Biochemist: The target is a WGR domain-containing protein, possibly a single domain of it: MTRPRMIFPKSRDSATSRAESKTDYEIYATYRRTTEGAFVGLLKVVRKTDGRLLFPFAGAPDIGPFDSGREAREAAQRYGENVVTGDLQNPEA

The starting minibinder is: NSAFYDEVKAALHDPALDEEEAEENPFASFLMDLPQEGLRVLRREGIEALLAYARREYSGEEFRRFERQKREFMRRLEAYRARRRAA

Folding the sequences together gives this model.
Amino acid sequence: MTRPRMIFPKSRDSATSRAESKTDYEIYATYRRTTEGAFVGLLKVVRKTDGRLLFPFAGAPDIGPFDSGREAREAAQRYGENVVTGDLQNPEA
Amino acid sequence: NSAFYDEVKAALHDPALDEEEAEENPFASFLMDLPQEGLRVLRREGIEALLAYARREYSGEEFRRFERQKREFMRRLEAYRARRRAA
Repeated sequence: MTRPRMIFPKSRDSATSRAESKTDYEIYATYRRTTEGAFVGLLKVVRKTDGRLLFPFAGAPDIGPFDSGREAREAAQRYGENVVTGDLQNPEA
Repeated sequence: NSAFYDEVKAALHDPALDEEEAEENPFASFLMDLPQEGLRVLRREGIEALLAYARREYSGEEFRRFERQKREFMRRLEAYRARRRAA
């Protein structure tokens, strides 16, 4: 049993129930303008049941470029929704 | 989720921000820079709890950066709230 009297943060997360629906995830989707004037999507996907970061991951593809921030954000959102759907069907894969 | 966090998520997707075509979404910058524990604290307990977490866990320089980002974030959130009240 580790005890978290620590100078730096961290209790370890305890095991929680499996993710059962889309409300067990958080999708943070937005955009950033590139130096060339195009827009790219920015995405972070977190599984709330255990706090695991599902996106970005090593080798994760870029989202873009697009002609507008709205297009970039919407693409990031769609990609995040696909990540969530995939995780619900095959967690830990 | 805290009520504060739910409001922040709504502000993050405000279509007025998309129409501005800014270099980045001001709410997303704050959220994206938070570590996973910070996001969890904000999500579950709200902004005051996140500030307390940051005071305990960040170095002096990290905390000053956090405070600047939080101040700008809150200023922008108040602008969003004002638009909602006027609409």

Structural biologist: All the structures and binding outcomes here are a model's predictions, not measurements.

Biochemist: What does H13V, in the binder's first helix, do?

Structural biologist: Computed binding is about the same, so the starting sequence remains the working design. It has no reliable placement on the target, leaving His13's contacts unknown. In the variant, Val13 only grazes the target's Arg73.

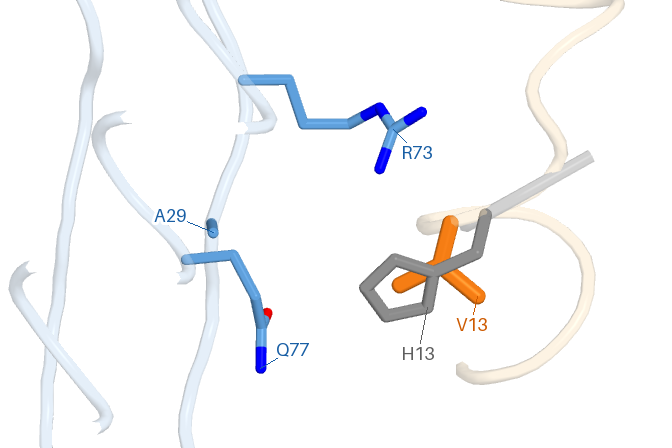
H13V, with the old side chain in gray, the new one in orange, and target residues Ala29, Arg73 and Gln77 in blue. Only one of the repeated predictions is pictured each time, with dashes for its possible hydrogen bonds; the text goes by what most predictions agree on, which may be fewer bonds.

Biochemist: And K9E, in the same helix?

Structural biologist: It ranks worse and is dropped. The mutation reverses a charge, but neither design docks convincingly, so there are no dependable contacts to explain the decline.

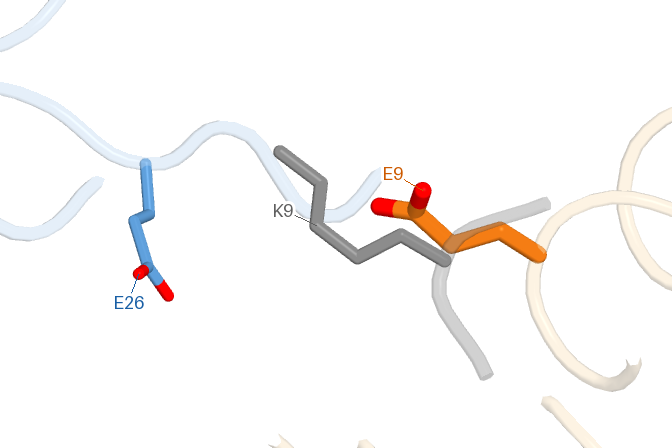
K9E, shown with the target's Glu26.

Biochemist: How does E57H, in helix 5, fare?

Structural biologist: Predicted affinity is essentially unchanged, so Glu57 stays. An acid gives way to a mostly neutral ring, and the binder's position is uncertain with either.

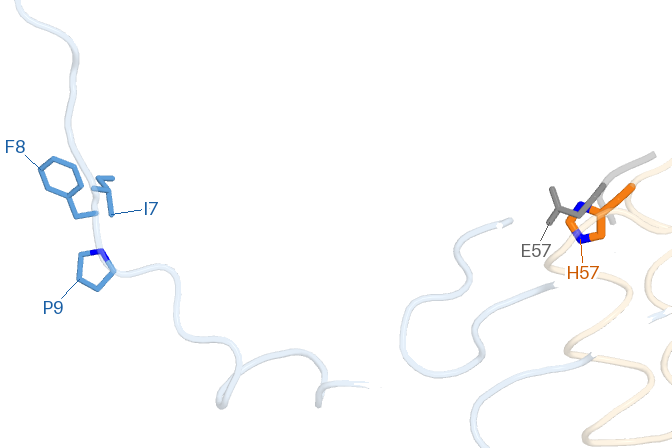
E57H, with target residues Ile7, Phe8 and Pro9.

Biochemist: What about R56K, next door?

Structural biologist: It ranks about level and isn't kept. The swap preserves the positive charge, and the model still can't settle where the binder sits.

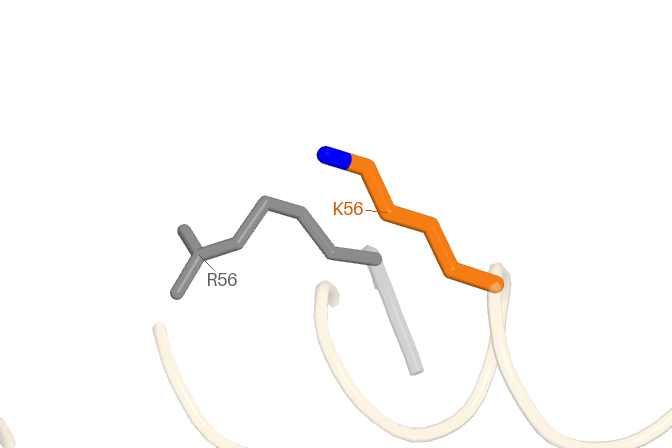
A close-up of R56K on the binder.

Biochemist: What happens with S29P, in helix 3?

Structural biologist: Computed binding goes up, and this becomes the working design. The binder now has a credible placement, although Pro29 makes no consistent contact with the target. Proline restricts the backbone, so it may favor a local shape that suits binding.

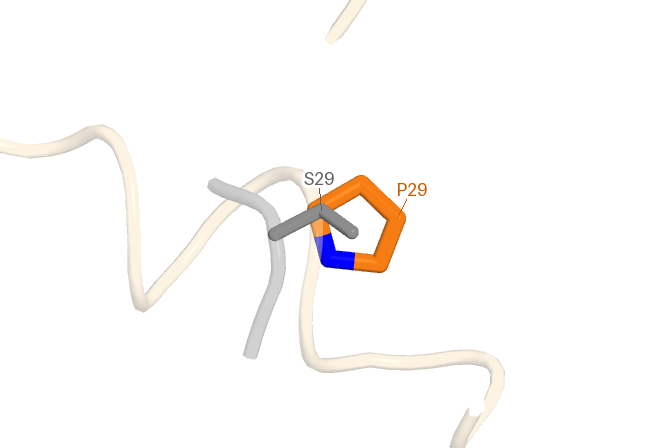
The binder's S29P mutation.

Biochemist: Suppose K9L in helix 1 comes with P35D in a loop?

Structural biologist: The pair is predicted to bind about as well, and neither is adopted. Binder Lys9 forms a salt bridge with target Glu26 and rests against target Tyr28; leucine touches both without the charge. Asp35 gives up proline's contact with target Phe8, and binder Arg43 leaves Glu26. The salt bridge looks dispensable, while repulsion from Glu26 might explain the earlier K9E result.

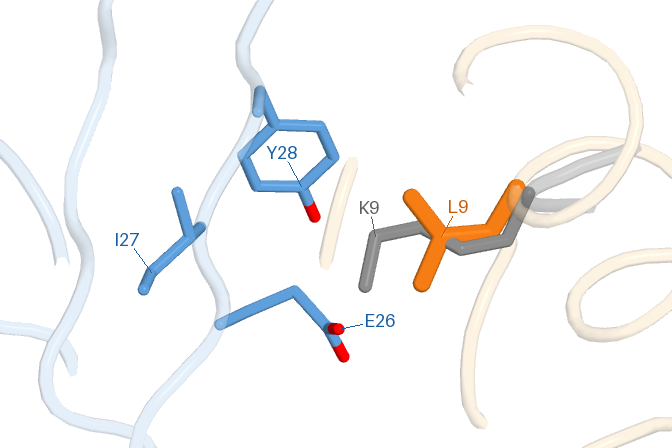
K9L, with target residues Glu26, Ile27 and Tyr28.

Biochemist: Where does Y53L, in helix 5, land?

Structural biologist: About even by the score, so the binder keeps Tyr53. Its ring only brushes target Phe8, and leucine has no stable partner. Elsewhere, binder Gln36 picks up target Val46 while binder Met32 loses target Thr30, changes that may offset each other.

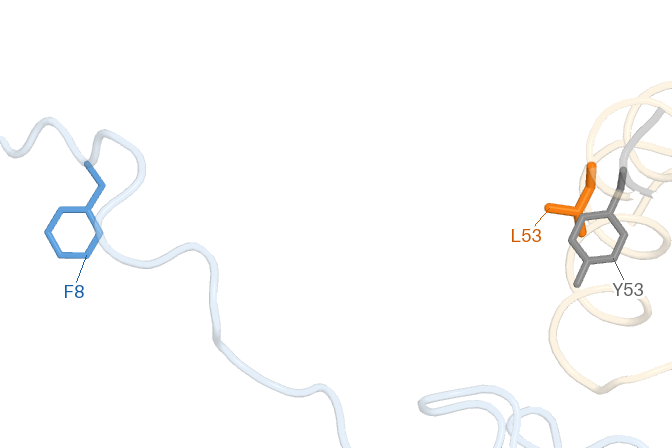
Y53L beside the target's Phe8.

Biochemist: And M32E, in helix 3?

Structural biologist: Predicted affinity is far lower, and the mutation is discarded. Binder Met32 nestles against the target's Thr30, Leu42, Leu43 and Lys44, with a backbone hydrogen bond to Lys44. With glutamate, the binder no longer docks reliably. The likely reason is that this leucine-containing patch suits a flexible, nonpolar side chain, whereas burying a carboxylate means stripping away its water.

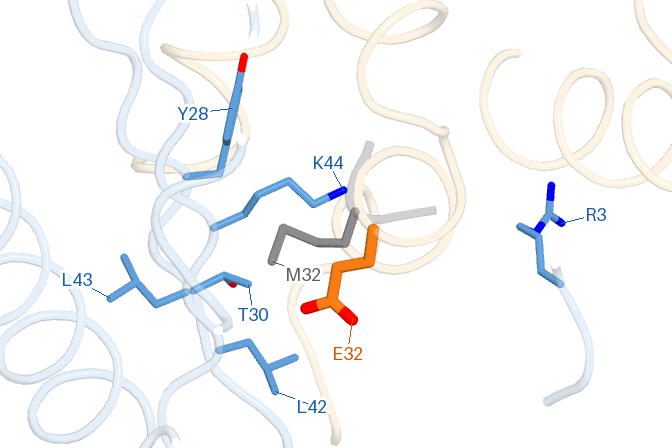
M32E, with target residues including Thr30, Leu42, Leu43 and Lys44.

Biochemist: What of L17M and D18E in helix 2, together with A28Q in helix 3?

Structural biologist: That variant ranks far worse, so none carries forward. In the working design, Leu17 grazes target Tyr31, Ala28 sits against target Thr30, and Asp18 lies against target Arg70 and Arg73, forming a salt bridge with the latter. The variant has no trustworthy placement. Longer side chains may fit these spots poorly, but I can't single one out.

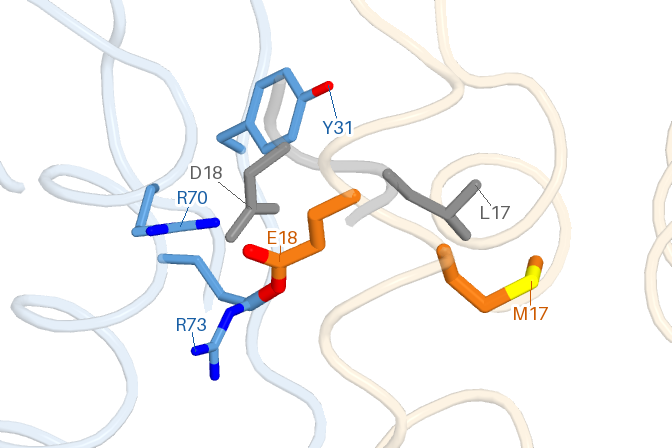
D18E and L17M, with target residues Tyr31, Arg70 and Arg73.

Biochemist: How does Q36T, in helix 4, compare?

Structural biologist: It is predicted to bind far better and becomes the working design. Gln36 touches target Gly51 and hydrogen-bonds to its backbone, whereas Thr36 settles against target Val46 and Leu53. Threonine's short, branched side chain carries a methyl group, which plausibly suits that hydrophobic pair. Farther away, binder Pro15 gains a backbone hydrogen bond to target Arg70, and binder Glu23 gains packing against target Arg33.

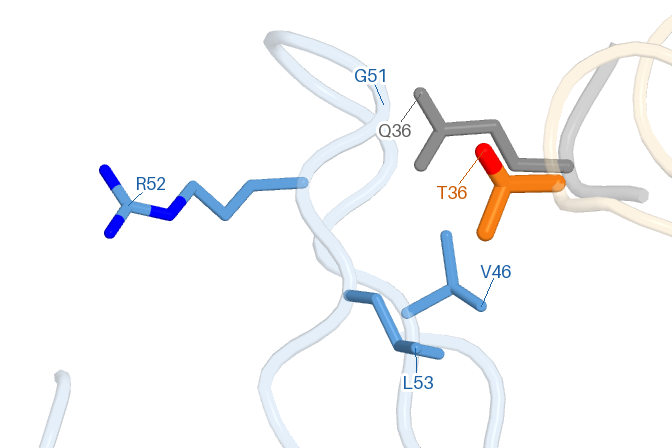
Q36T, with target residues Val46, Gly51, Arg52 and Leu53.

Biochemist: What comes of R44E in helix 4, plus E67R and K70Y in helix 6?

Structural biologist: The variant is superior by the score, and all three join the working design. None of these positions holds a contact with the target before or after. Binder Tyr5 even loses its packing against target Glu26, and Pro15's new hydrogen bond disappears, so the contacts don't explain the gain.

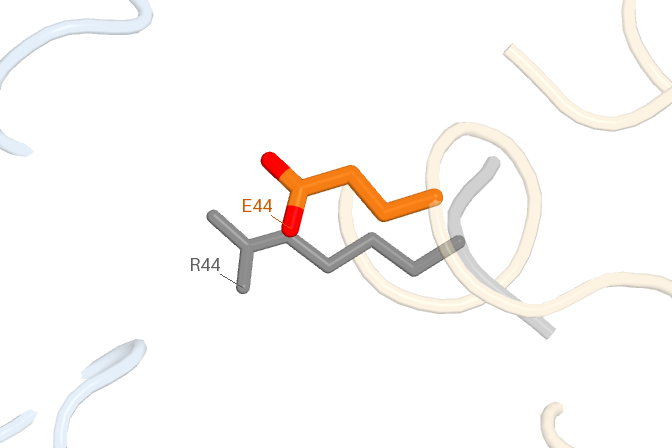
A close-up of R44E on the binder.

Biochemist: And P15T in helix 2, with E21F in the following loop?

Structural biologist: Computed binding goes down sharply, and both are set aside. Thr15 loses proline's faint touch on target Arg73, while Phe21 retains the backbone hydrogen bond to target Tyr31. Nearby, binder Leu12 comes off target Tyr28, and binder His13 and Leu17 lose hydrogen bonds to target Ala29 and Tyr31, respectively. Binder Ala28 and Met32 gain contacts with target Thr30 and Lys44, apparently too little compensation. Removing the proline may shift this stretch, though its effect isn't isolated.

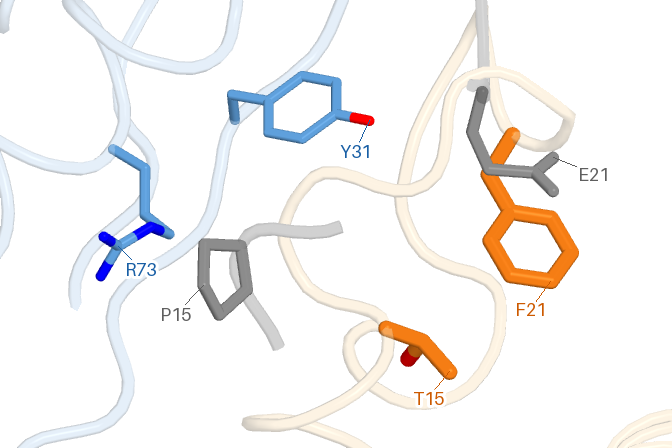
E21F and P15T, with the target's Tyr31 and Arg73.

Biochemist: How about E23K in that loop, alongside L39F in helix 4?

Structural biologist: It is far inferior by the score and isn't retained. Binder Glu23 holds target Arg33 through a salt bridge, packing and a hydrogen bond between backbones, while binder Leu39 leans on target Tyr28. After the mutations, the docking becomes uncertain. Lysine could repel Arg33, phenylalanine could crowd Tyr28, or both could contribute.

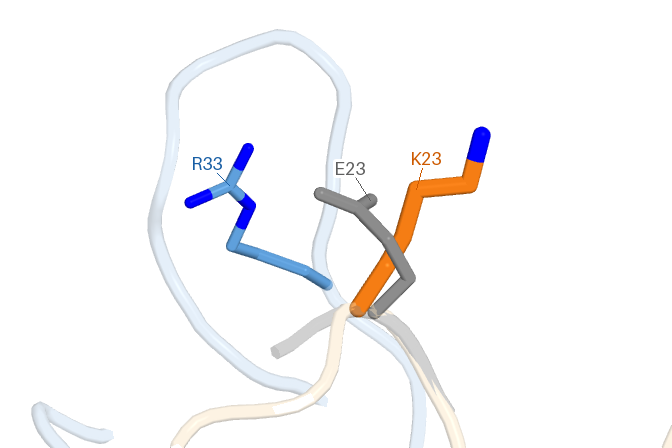
E23K, shown with the target's Arg33.

Biochemist: What do N1P, at the binder's amino terminus, and V8A, in helix 1, give?

Structural biologist: Predicted affinity is higher, so the working design takes both. Neither position engages the target consistently, before or after, but binder Leu12 now meets target Thr30 and binder His13 rests against target Ala29. Helix 1 may seat more closely, through either mutation or the two together.

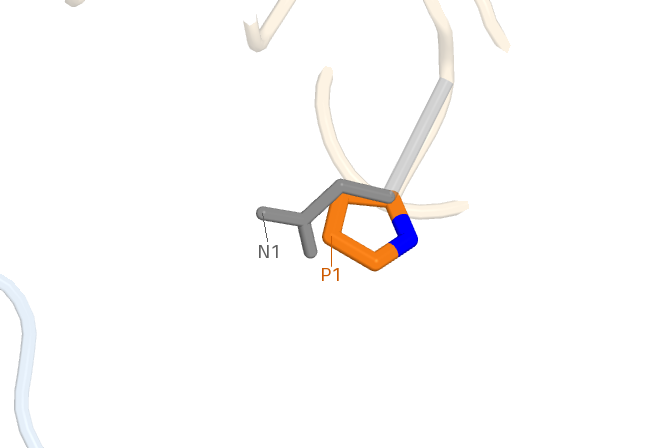
The binder's N1P mutation.

Biochemist: And the loop mutation E21P, combined with L31F in helix 3?

Structural biologist: They are predicted to bind far worse, and the working design stands. Pro21 loses the backbone hydrogen bond to target Tyr31 and merely skims target Arg33. Binder Glu23 loses its salt bridge and packing with Arg33, and binder His13 its packing with target Ala29. Unlike leucine, binder Phe31 reaches target Tyr28 and makes a backbone hydrogen bond to target Lys44, and binder Glu24 meets target Arg32. Proline is rigid and lacks an amide hydrogen, so it may distort the loop, but the added ring could also be responsible.

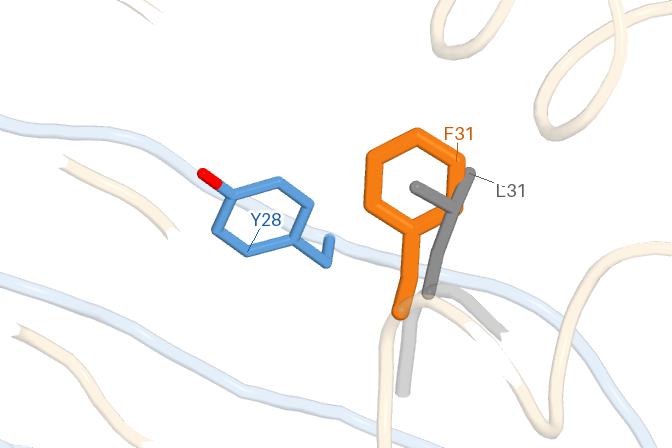
L31F beside the target's Tyr28.

Biochemist: What does L34F do, in the loop after helix 3?

Structural biologist: It ranks far worse, so Leu34 stays. Either residue makes a backbone hydrogen bond to target Lys44, and the losses appear elsewhere. Binder Glu21 loses its bond to target Tyr31, and binder Glu23 its salt bridge and packing with target Arg33, while binder Glu24 again meets target Arg32. I infer that the bulkier ring shifts the binder enough to loosen that other loop.

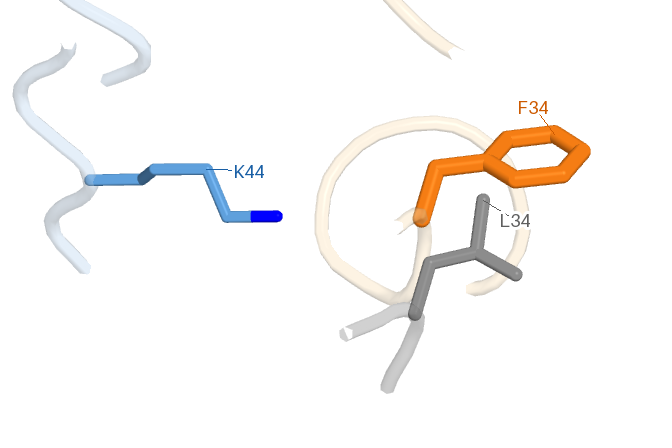
L34F, shown with the target's Lys44.

Biochemist: What about K9F in helix 1, with E21F and E23D in the loop?

Structural biologist: Computed binding holds about steady, and none is taken up. Phe9 trades the salt bridge to target Glu26 for packing and still touches target Tyr28. Phe21 keeps the backbone bond to target Tyr31. Asp23 loses packing with target Arg33 but preserves the salt bridge and backbone bond, suggesting that charge matters more than length. Binder His13 gains a hydrogen bond to target Ile27's backbone, binder Asn25 meets Tyr31, and binder Arg43 leaves Glu26. Since E21F is tolerated here, P15T looks the likelier cause of their earlier joint decline.

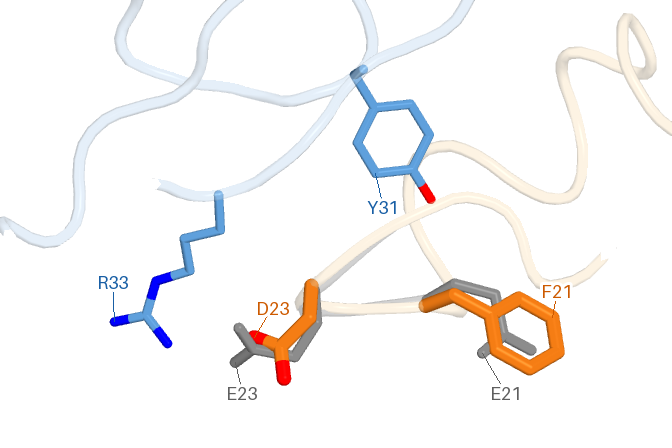
E23D and E21F, with target residues Tyr31 and Arg33.

Biochemist: Which design ranks best overall?

Structural biologist: The one carrying N1P, V8A, S29P, Q36T, R44E, E67R and K70Y, which is predicted to bind far better than the start and has a confidently modelled interface. Its sequence is: PSAFYDEAKAALHDPALDEEEAEENPFAPFLMDLPTEGLRVLREEGIEALLAYARREYSGEEFRRFRRQYREFMRRLEAYRARRRAA

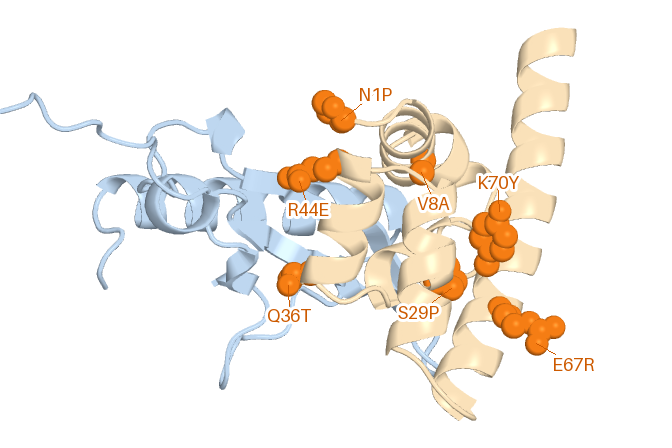
The final complex, with the target in pale blue, the binder in pale orange and side chains that differ from the start as orange spheres.

Biochemist: So what does this target want from a binder?

Structural biologist: The predictions favor nonpolar packing across its strands, supported by backbone hydrogen bonds and complementary charges. Binder Met32 covers target Tyr28, Thr30, Leu42 and Leu43, while binder Tyr5, Leu12 and Leu39 also gather around Tyr28. At binder position 36, compact threonine is preferred to glutamine; in the final model it touches target Val46 and Leu53 and hydrogen-bonds to the backbone of target Gly51.

Acids appear to suit the target's arginines, with binder Asp18 facing Arg70 and Arg73, and glutamate or aspartate at binder position 23 facing Arg33. Backbone hydrogen bonds tie binder Leu17 and Glu21 to target Tyr31, and binder Met32 and Leu34 to target Lys44. Binder position 9 seems to accept lysine or a hydrophobic residue.

The predictions disfavor glutamate at binder positions 9 and 32, and phenylalanine at 34. Lysine at 23, proline at 21 and replacing Pro15 are suspect too, though each appears only in combination. They also favor keeping Pro29, a reminder that a residue with no lasting target contact can still raise computed binding.